# Minibinder design against a HAD hydrolase-like protein

The target is a HAD hydrolase-like protein from an unclassified Butyrivibrio.

Target sequence: MMHCQLTLSTHHSSDKKRLIEIAIEKYGLDKSECVMIGDTAYDIKGAVGAGVDSIAVTYGYGNPIEMMRSGADFMVDLAKEIGNILKI

Starting binder sequence: SRERLLRVLRRIWRRLRSSPDATVLILFSLSSPEDVRELADDIRERFAGFDLVVEALGDGLYSIRISRR

Folding the sequences together gives this model.
Amino acid sequence: MMHCQLTLSTHHSSDKKRLIEIAIEKYGLDKSECVMIGDTAYDIKGAVGAGVDSIAVTYGYGNPIEMMRSGADFMVDLAKEIGNILKI
Amino acid sequence: SRERLLRVLRRIWRRLRSSPDATVLILFSLSSPEDVRELADDIRERFAGFDLVVEALGDGLYSIRISRR
């Protein structure tokens, strides 16, 4: 089982996916009742793997091209743009 | 695109209005602590009439669970 832990460490998107799945299961929710907002490809891959809609924030840490290739459903430049859209 | 993001937000809004027991989950993982706080504050403002439960889930992942009670 130590190899499984090492594998999870080297596949960070699998760790994020599992955390997302646990949260959805904990609250008894459907995947369609969730949205993931992330700023790394790791976040986006986790959301895609869990079947949850994802919004990528491209400014800052993550690689925008990698996030898009990972399957981000929406792209915004800055986190505050999500906040502005929420006010509509 | 902006239109697609608005569709997600409208889906969330419709879900929360569909029944008193409806619940939705916003998950976020952002590298900047200021972005985390700012987004959480914006969510609280938008859904001020709802119950919000914020949890840290590990690995930089946070959740806001939104429900009508």
């Amino acid at each position: 089982m130590m190899h499984c832990q090492l594998t999870l460490s080297t596949h960070h998107s699998s760790d994020k996916k599992r955390l997302i799945e646990i949260a959805i299961e904990k609250y008894g929710l459907d995947k369609s009742e969730c949205v993931m907002i992330g700023d790394t490809a790791y976040d986006i891959k986790g959301a895609v793997g869990a079947g949850v809609d994802s919004i990528a924030v491209t400014y800052g840490y993550g690689n925008p091209i990698e996030m898009m290739r990972s399957g981000a459903d929406f792209m915004v430049d800055l986190a505050k743009e999500i906040g502005n859209i929420l006010k509509i | 695109s902006r239109e697609r993001l608005l569709r997600v937000l409208r889906r969330i809004w419709r879900r929360l209005r569909s029944s008193p027991d409806a619940t939705v989950l916003i998950l976020f993982s952002l590298s900047s602590p200021e972005d985390v706080r700012e987004l959480a504050d914006d969510i609280r403002e938008r859904f001020a009439g709802f119950d919000l439960v914020v949890e840290a889930l590990g690995d930089g992942l946070y959740s806001i669970r939104i429900s009508r009670r």

All structures and binding outcomes described here are computed predictions, not measurements.

## 1. R11S and L27F

In the starting binder, Arg11 on helix 1 forms a salt bridge with target Asp53, and Leu27 on strand 1 rests against target Ile20 and Met36. With both swaps, predicted affinity decreases, so the start remains the working design. Phe27 keeps the backbone hydrogen bonds to target Val35 and Ile37 and also reaches Ala23, Ile24 and Cys34, but Ser11 makes no lasting contact. The lost salt bridge may outweigh the added packing.

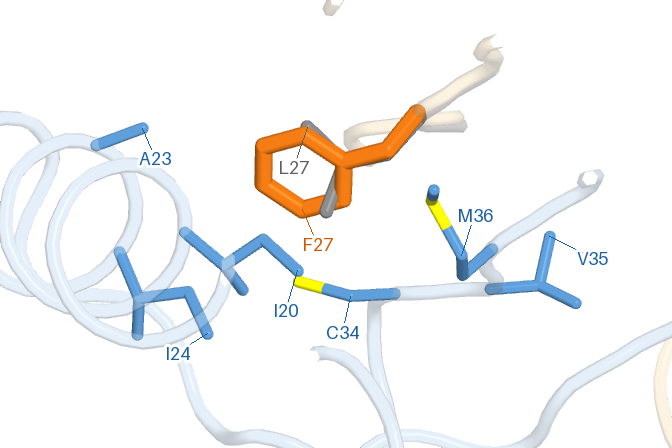
L27F beside target Ile20, Ala23, Ile24, Cys34 and Met36, with the old side chain gray, the new one orange and target residues blue. Dashes in these pictures mark polar contacts in a single prediction; the text goes by what most predictions agree on, which may be fewer bonds.

## 2. I26M and L57I

Binder Ile26, on strand 1, contacts target Val35, while Leu57, on strand 2, only grazes target Leu19 and Ala23. Predicted affinity decreases sharply. Both replacements keep the same partners, and although binder Leu39 loses target Ile37, the contacts do little to explain so large a drop.

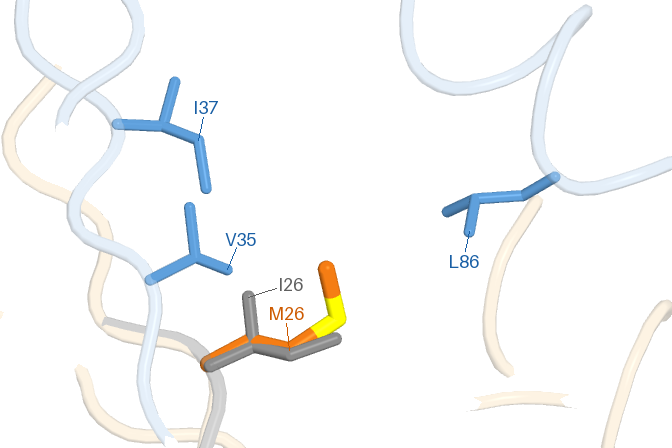
I26M near target Val35, Ile37 and Leu86.

## 3. R4V and R11S

Both swaps remove arginines from binder helix 1: Arg4 lies against target Phe74, and Arg11 pairs with target Asp53. The result is a large decrease in predicted affinity. Neither Val4 nor Ser11 holds a steady contact, probably because these short side chains cannot span the distance to the target.

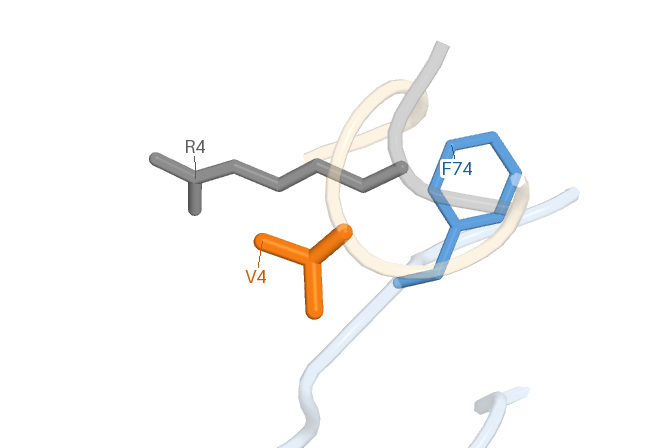
R4V beside target Phe74.

## 4. L25V and I43D

Binder Leu25, on strand 1, nestles among target Ala23, Tyr27, Leu29 and Cys34, and its backbone bonds to Glu33 and Val35. Binder Ile43, on helix 2, just brushes target Leu86. Predicted affinity decreases steeply, and no reliable binding arrangement emerges. Valine may underfill the pocket, or aspartate may disrupt the binder's hydrophobic packing.

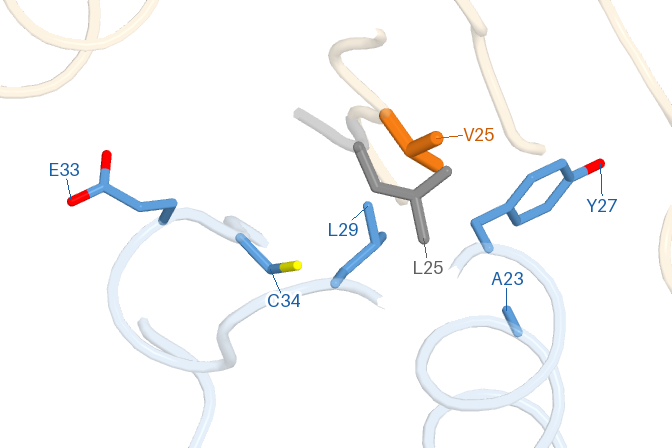
L25V with target Ala23, Tyr27, Leu29, Glu33 and Cys34.

## 5. R46I and L61M

Arg46, on binder helix 2, leans on target Leu86 and hydrogen-bonds to its backbone. Leu61, on binder strand 3, touches target Lys16, Leu19 and Met36. This design shows a decrease in predicted affinity. Met61 adds target Ile20, but Ile46 contacts only Gly83 and cannot donate a side-chain hydrogen bond. Binder Asp35 and Leu39 also lose target Ala79 and Ile82, suggesting that helix 2 sits less snugly.

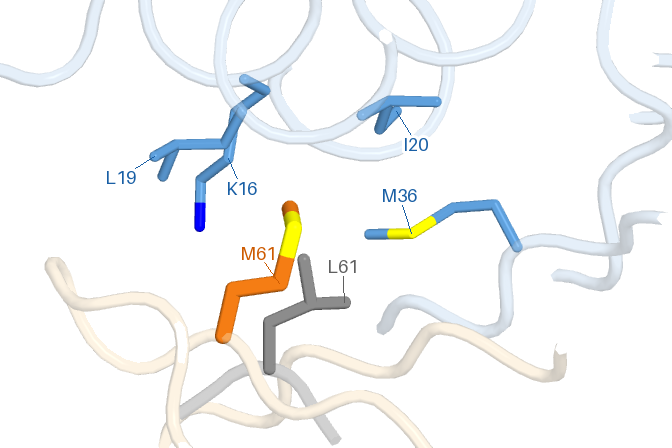
L61M among target Lys16, Leu19, Ile20 and Met36.

## 6. V24K and L61V

Binder Val24, on strand 1, lies at the fringe of target Leu29 and Glu33, and binder Leu61 contacts target Lys16, Leu19 and Met36. Predicted affinity decreases substantially. Lys24 gains a salt bridge with target Glu33, while the shorter Val61 no longer reaches Met36. An exposed charge pair may be poor compensation for lost hydrophobic packing.

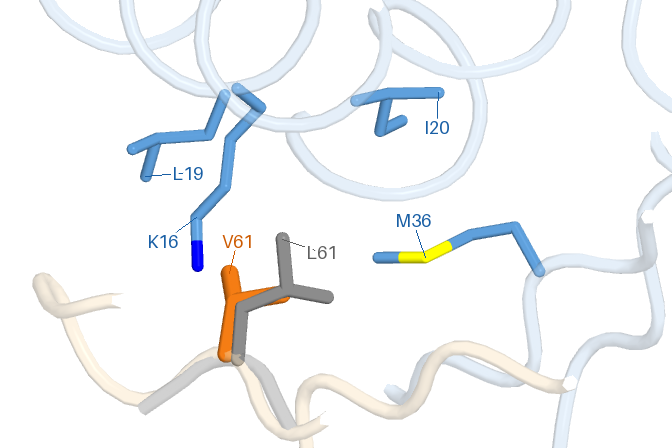
L61V with target Lys16, Leu19, Ile20 and Met36.

## 7. L5I, L27F and L30F

Three binder leucines change: Leu5 in helix 1 touches target Ile55 and Ile85, Leu27 touches Ile20 and Met36, and Leu30, in the loop after strand 1, touches Gly38, Asp39 and Val57. Together the swaps decrease predicted affinity. Phe27 again broadens its contacts, Phe30 adds target Ile37, and Ile5 trades Ile85 for Phe74. Binder Asp59 loses its backbone bond to target Lys16, as in design 1, but no single cause stands out.

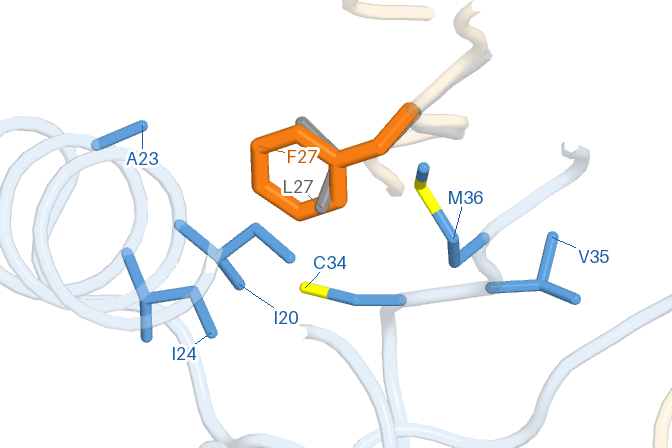
L27F against target Ile20, Ala23, Ile24, Cys34 and Met36.

## 8. I26A and S29Y

On binder strand 1, Ile26 contacts target Val35. Ser29 hydrogen-bonds to target Lys16 and Asp43, and its backbone pairs with Ile37 and Asp39. A large decrease in predicted affinity follows, with no dependable model of the complex. Tyrosine is probably too bulky for the serine's polar niche, and alanine may leave a cavity.

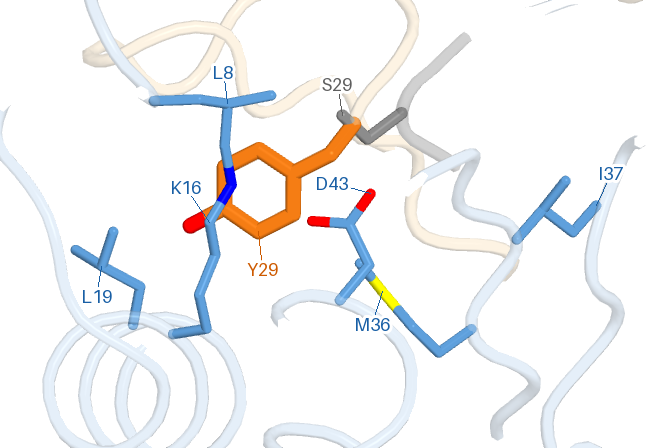
S29Y near target Lys16, Met36, Ile37 and Asp43.

## 9. L5I and L39M

Binder Leu5 meets target Ile55 and Ile85, while binder Leu39, on helix 2, sits against target Ile37 and Ile82. Although both swaps are conservative, predicted affinity decreases. Ile5 again exchanges target Ile85 for Phe74, and Met39 loses Ile82. Binder Asp35 and Asp42 also part from target Ala79 and Gly83, so the hold on this target helix appears to loosen.

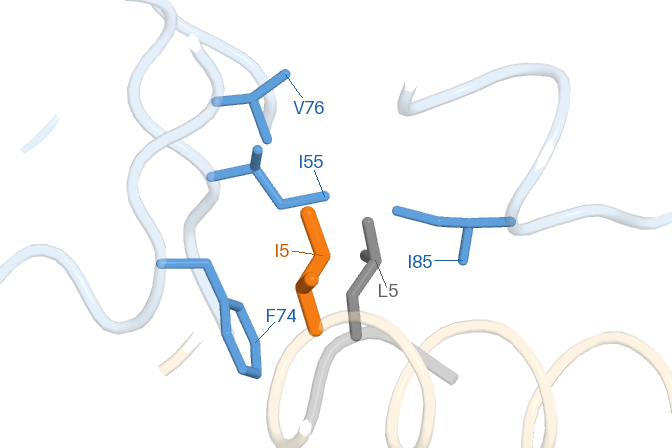
L5I with target Ile55, Phe74, Val76 and Ile85.

## 10. R46I and D59P

Binder Arg46 bonds to the backbone of target Leu86. Binder Asp59, in the loop between strands 2 and 3, hydrogen-bonds to target Tyr42 and, through its backbone, to Lys16. Predicted affinity decreases greatly, and the binder cannot be placed with confidence. Because R46I still allowed a defined complex in design 5, suspicion falls on proline, which restricts the loop's shape and lacks aspartate's carboxylate.

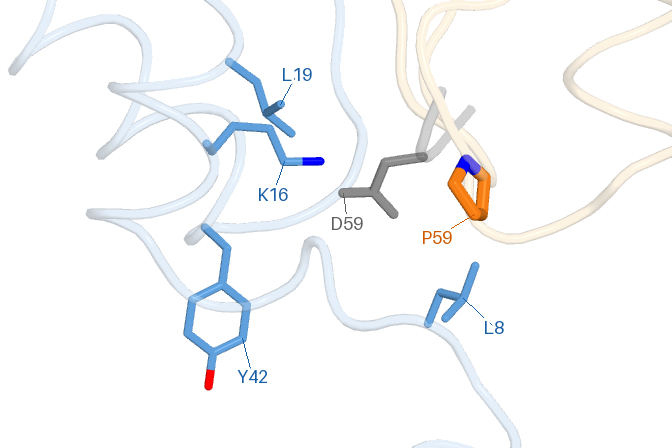
D59P near target Leu8, Lys16, Leu19 and Tyr42.

## 11. R17E and S31T

Arg17, on binder helix 1, has no steady target partner. Binder Ser31, in the loop after strand 1, bonds to target Asp39 through both backbone and side chain and touches Tyr61. Predicted affinity increases, and both swaps enter the working design. Thr31 keeps the hydroxyl and the same contacts, while Glu17 stays clear of the target. The contacts leave the gain unexplained, though a stiffer loop or a less positive helix could contribute.

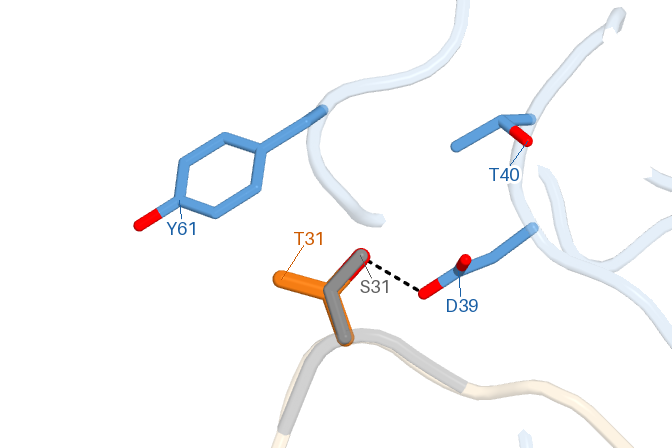
S31T beside target Asp39, Thr40 and Tyr61.

## 12. R11S, I12M and L61F

In the new working design, Arg11 pairs with target Asp53, neighboring Ile12 touches target Val35, and Leu61 contacts target Lys16, Leu19 and Met36. These swaps bring a decrease in predicted affinity, and the binder shifts position. Ser11 loses the salt bridge, Met12 moves to target Glu33, and Phe61 trades Lys16 for Ile20. Binder Arg4 takes over target Asp53, but Leu5 and Leu6 leave Ile85. Any of the three swaps could be responsible.

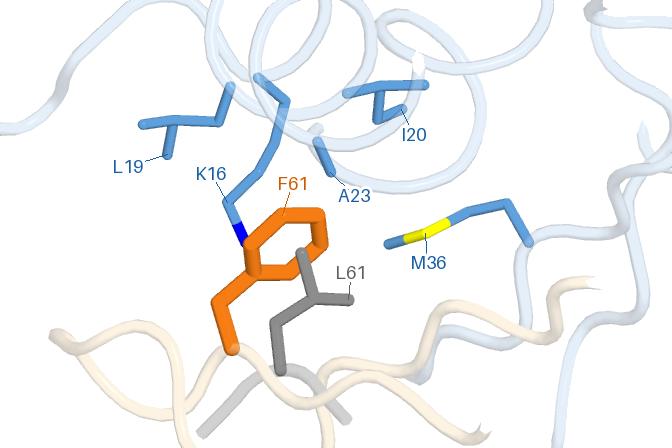
L61F among target Lys16, Leu19, Ile20, Ala23 and Met36.

## 13. L57I and R65T

Binder Leu57 lightly touches target Leu19 and Ala23, and Arg65, on strand 3, lies against target Tyr27. Predicted affinity decreases markedly. Thr65 still meets Tyr27 and Ile57 still skims Leu19, but the distant salt bridge from binder Asp42 to target Lys87 disappears. Since L57I also appears in design 2, this position may matter to the binder's own shape more than its contacts suggest.

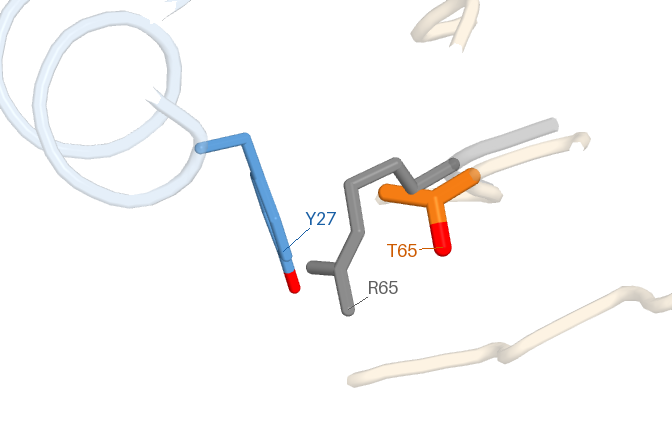
R65T beside target Tyr27.

## 14. R4V and L61F

Binder Arg4 rests on target Phe74, and binder Leu61 on target Lys16, Leu19 and Met36. The pair produces a large decrease in predicted affinity. Val4 touches target Asp73 instead, Phe61 again exchanges Lys16 for Ile20, and binder Ile26 slips from target Val35 to Ile37. The second steep drop involving R4V suggests that arginine's length or charge matters, although neither design isolates it.

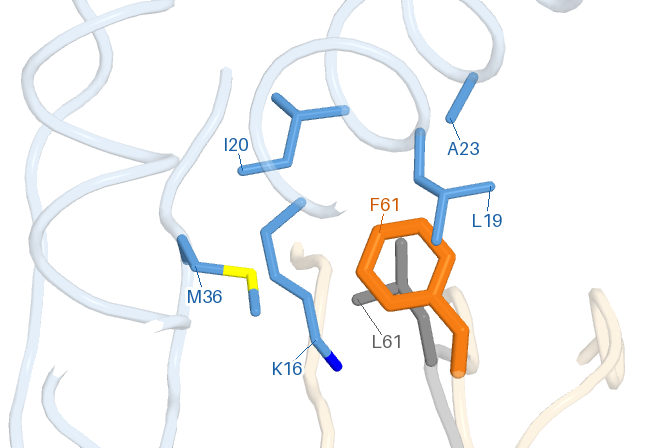
L61F with target Lys16, Leu19, Ile20, Ala23 and Met36.

## 15. I12M, L27F and V53E

Binder Ile12 contacts target Val35, Leu27 contacts target Ile20 and Met36, and Val53, on strand 2, has no steady partner. Predicted affinity increases, making this the working design. Met12 reaches target Glu33 and Cys34, Phe27 adds Ala23, Ile24 and Cys34, and Glu53 makes no lasting contact. Along binder helix 1, Arg4 gains a salt bridge to target Asp53, while Leu5 leaves Ile55 and Ile85. Fuller packing around Cys34 may help, but I12M and L27F each appeared in designs with lower predicted affinity, so the credit belongs to the combination.

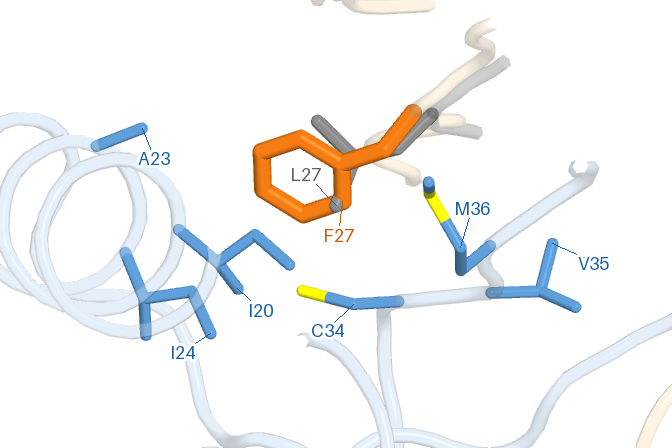
L27F among target Ile20, Ala23, Ile24, Cys34 and Met36.

## 16. L9I, T31I and L57A

Leu9, on binder helix 1, now touches target Val35. Binder Thr31 bonds to target Asp39 and contacts Tyr61, and binder Leu57 grazes target Leu19 and Ala23. Predicted affinity decreases sharply. Ile9 moves to target Ile85 and Leu86, Ala57 only brushes Leu19, and Ile31 keeps just a faint contact with Ile37. Removing the hydroxyl probably unmoors the loop from Asp39, though position 57 is again a suspect.

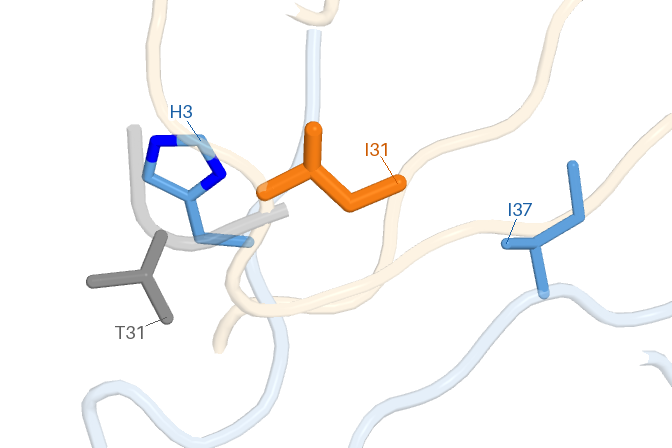
T31I near target His3 and Ile37, with the old binder superimposed on the new pose.

## 17. R4K, E55D and L61V

Binder Arg4 forms salt bridges with target Asp53 and Asp73. Glu55, on binder strand 2, pairs with target Lys26 and hydrogen-bonds to Tyr27, while binder Leu61 touches target Leu19 and Met36. Every charge is preserved, yet predicted affinity decreases. Lys4 gives up its salt bridges and rests on target Phe74, Asp55 keeps only Tyr27, and Val61 contacts Lys16 and Leu19 but misses Met36. Each replacement is shorter, so reach is probably what is lacking.

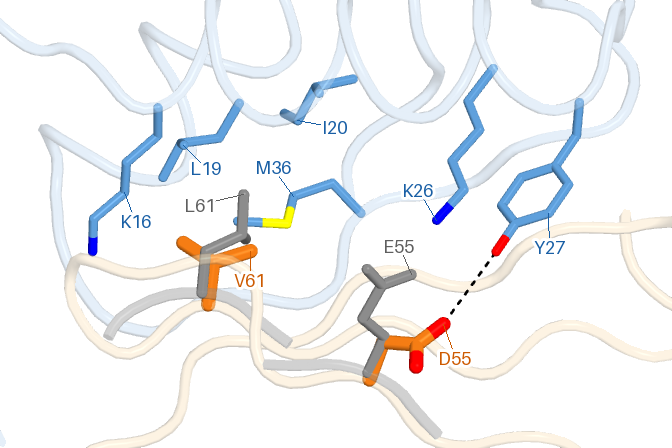
L61V and E55D with target Lys16, Leu19, Lys26, Tyr27 and Met36.

## 18. L5F and R15D

On binder helix 1, Leu5 now contacts target Asp53, Asp73 and Phe74, and Arg15 forms a salt bridge with target Glu33. Predicted affinity increases, and both swaps are kept. Asp15 has no steady partner, while Phe5 retains the leucine's contacts and adds target Val35, Ser54 and Ile55. The ring plausibly covers this surface more fully than leucine or isoleucine can, although the charge reversal may also contribute.

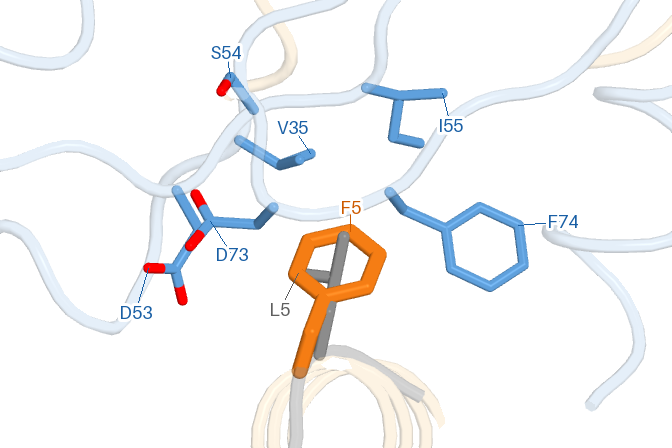
L5F against target Val35, Asp53, Ser54, Ile55, Asp73 and Phe74.

## The final design and what the target favors

Design 18 is the best overall, with a confidently modelled interface and a large increase in predicted affinity over the start. It carries L5F, I12M, R15D, R17E, L27F, S31T and V53E.

Final binder sequence: SRERFLRVLRRMWRDLESSPDATVLIFFSLTSPEDVRELADDIRERFAGFDLEVEALGDGLYSIRISRR

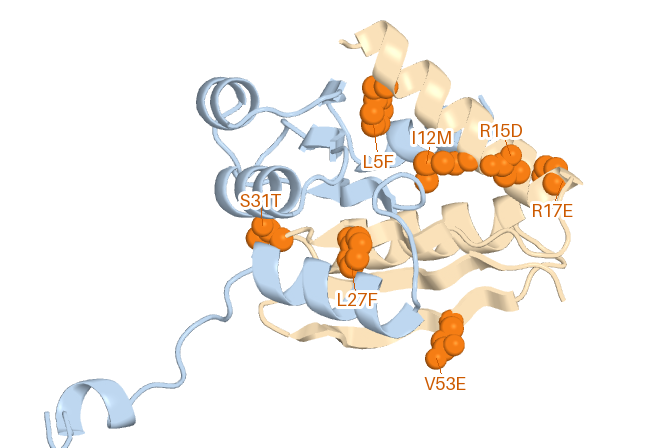
The final complex, with the target pale blue, the binder pale orange and side chains that differ from the start as orange spheres.

The predictions favor a binder strand that pairs through its backbone with target Glu33, Val35, Ile37 and Asp39. Along it, binder Leu25, Ile26 and Phe27 supply large hydrophobic side chains, with Leu25 and Phe27 facing the target helix around Ala23. Small hydroxyl residues suit the polar end: binder Ser29 for target Lys16 and Asp43, and binder Thr31 for target Asp39.

On helix 1, the favored combination has aromatic Phe5 near target Ile55 and Phe74, flexible Met12 near Cys34, and Arg4 reaching Asp53 and Asp73. On helix 2, it has Leu39 against target Ile37 and Ile82, and Arg46 bonding to the backbone of Leu86. Binder Glu55 provides the length needed to reach target Lys26.

The predictions disfavor shortening binder Arg4, Arg11, Leu25 or Glu55, replacing Leu57 or Leu61, and introducing bulk at position 29, a nonpolar residue at 31 or proline at 59. Because every swap came with others, these preferences are inferences from combinations.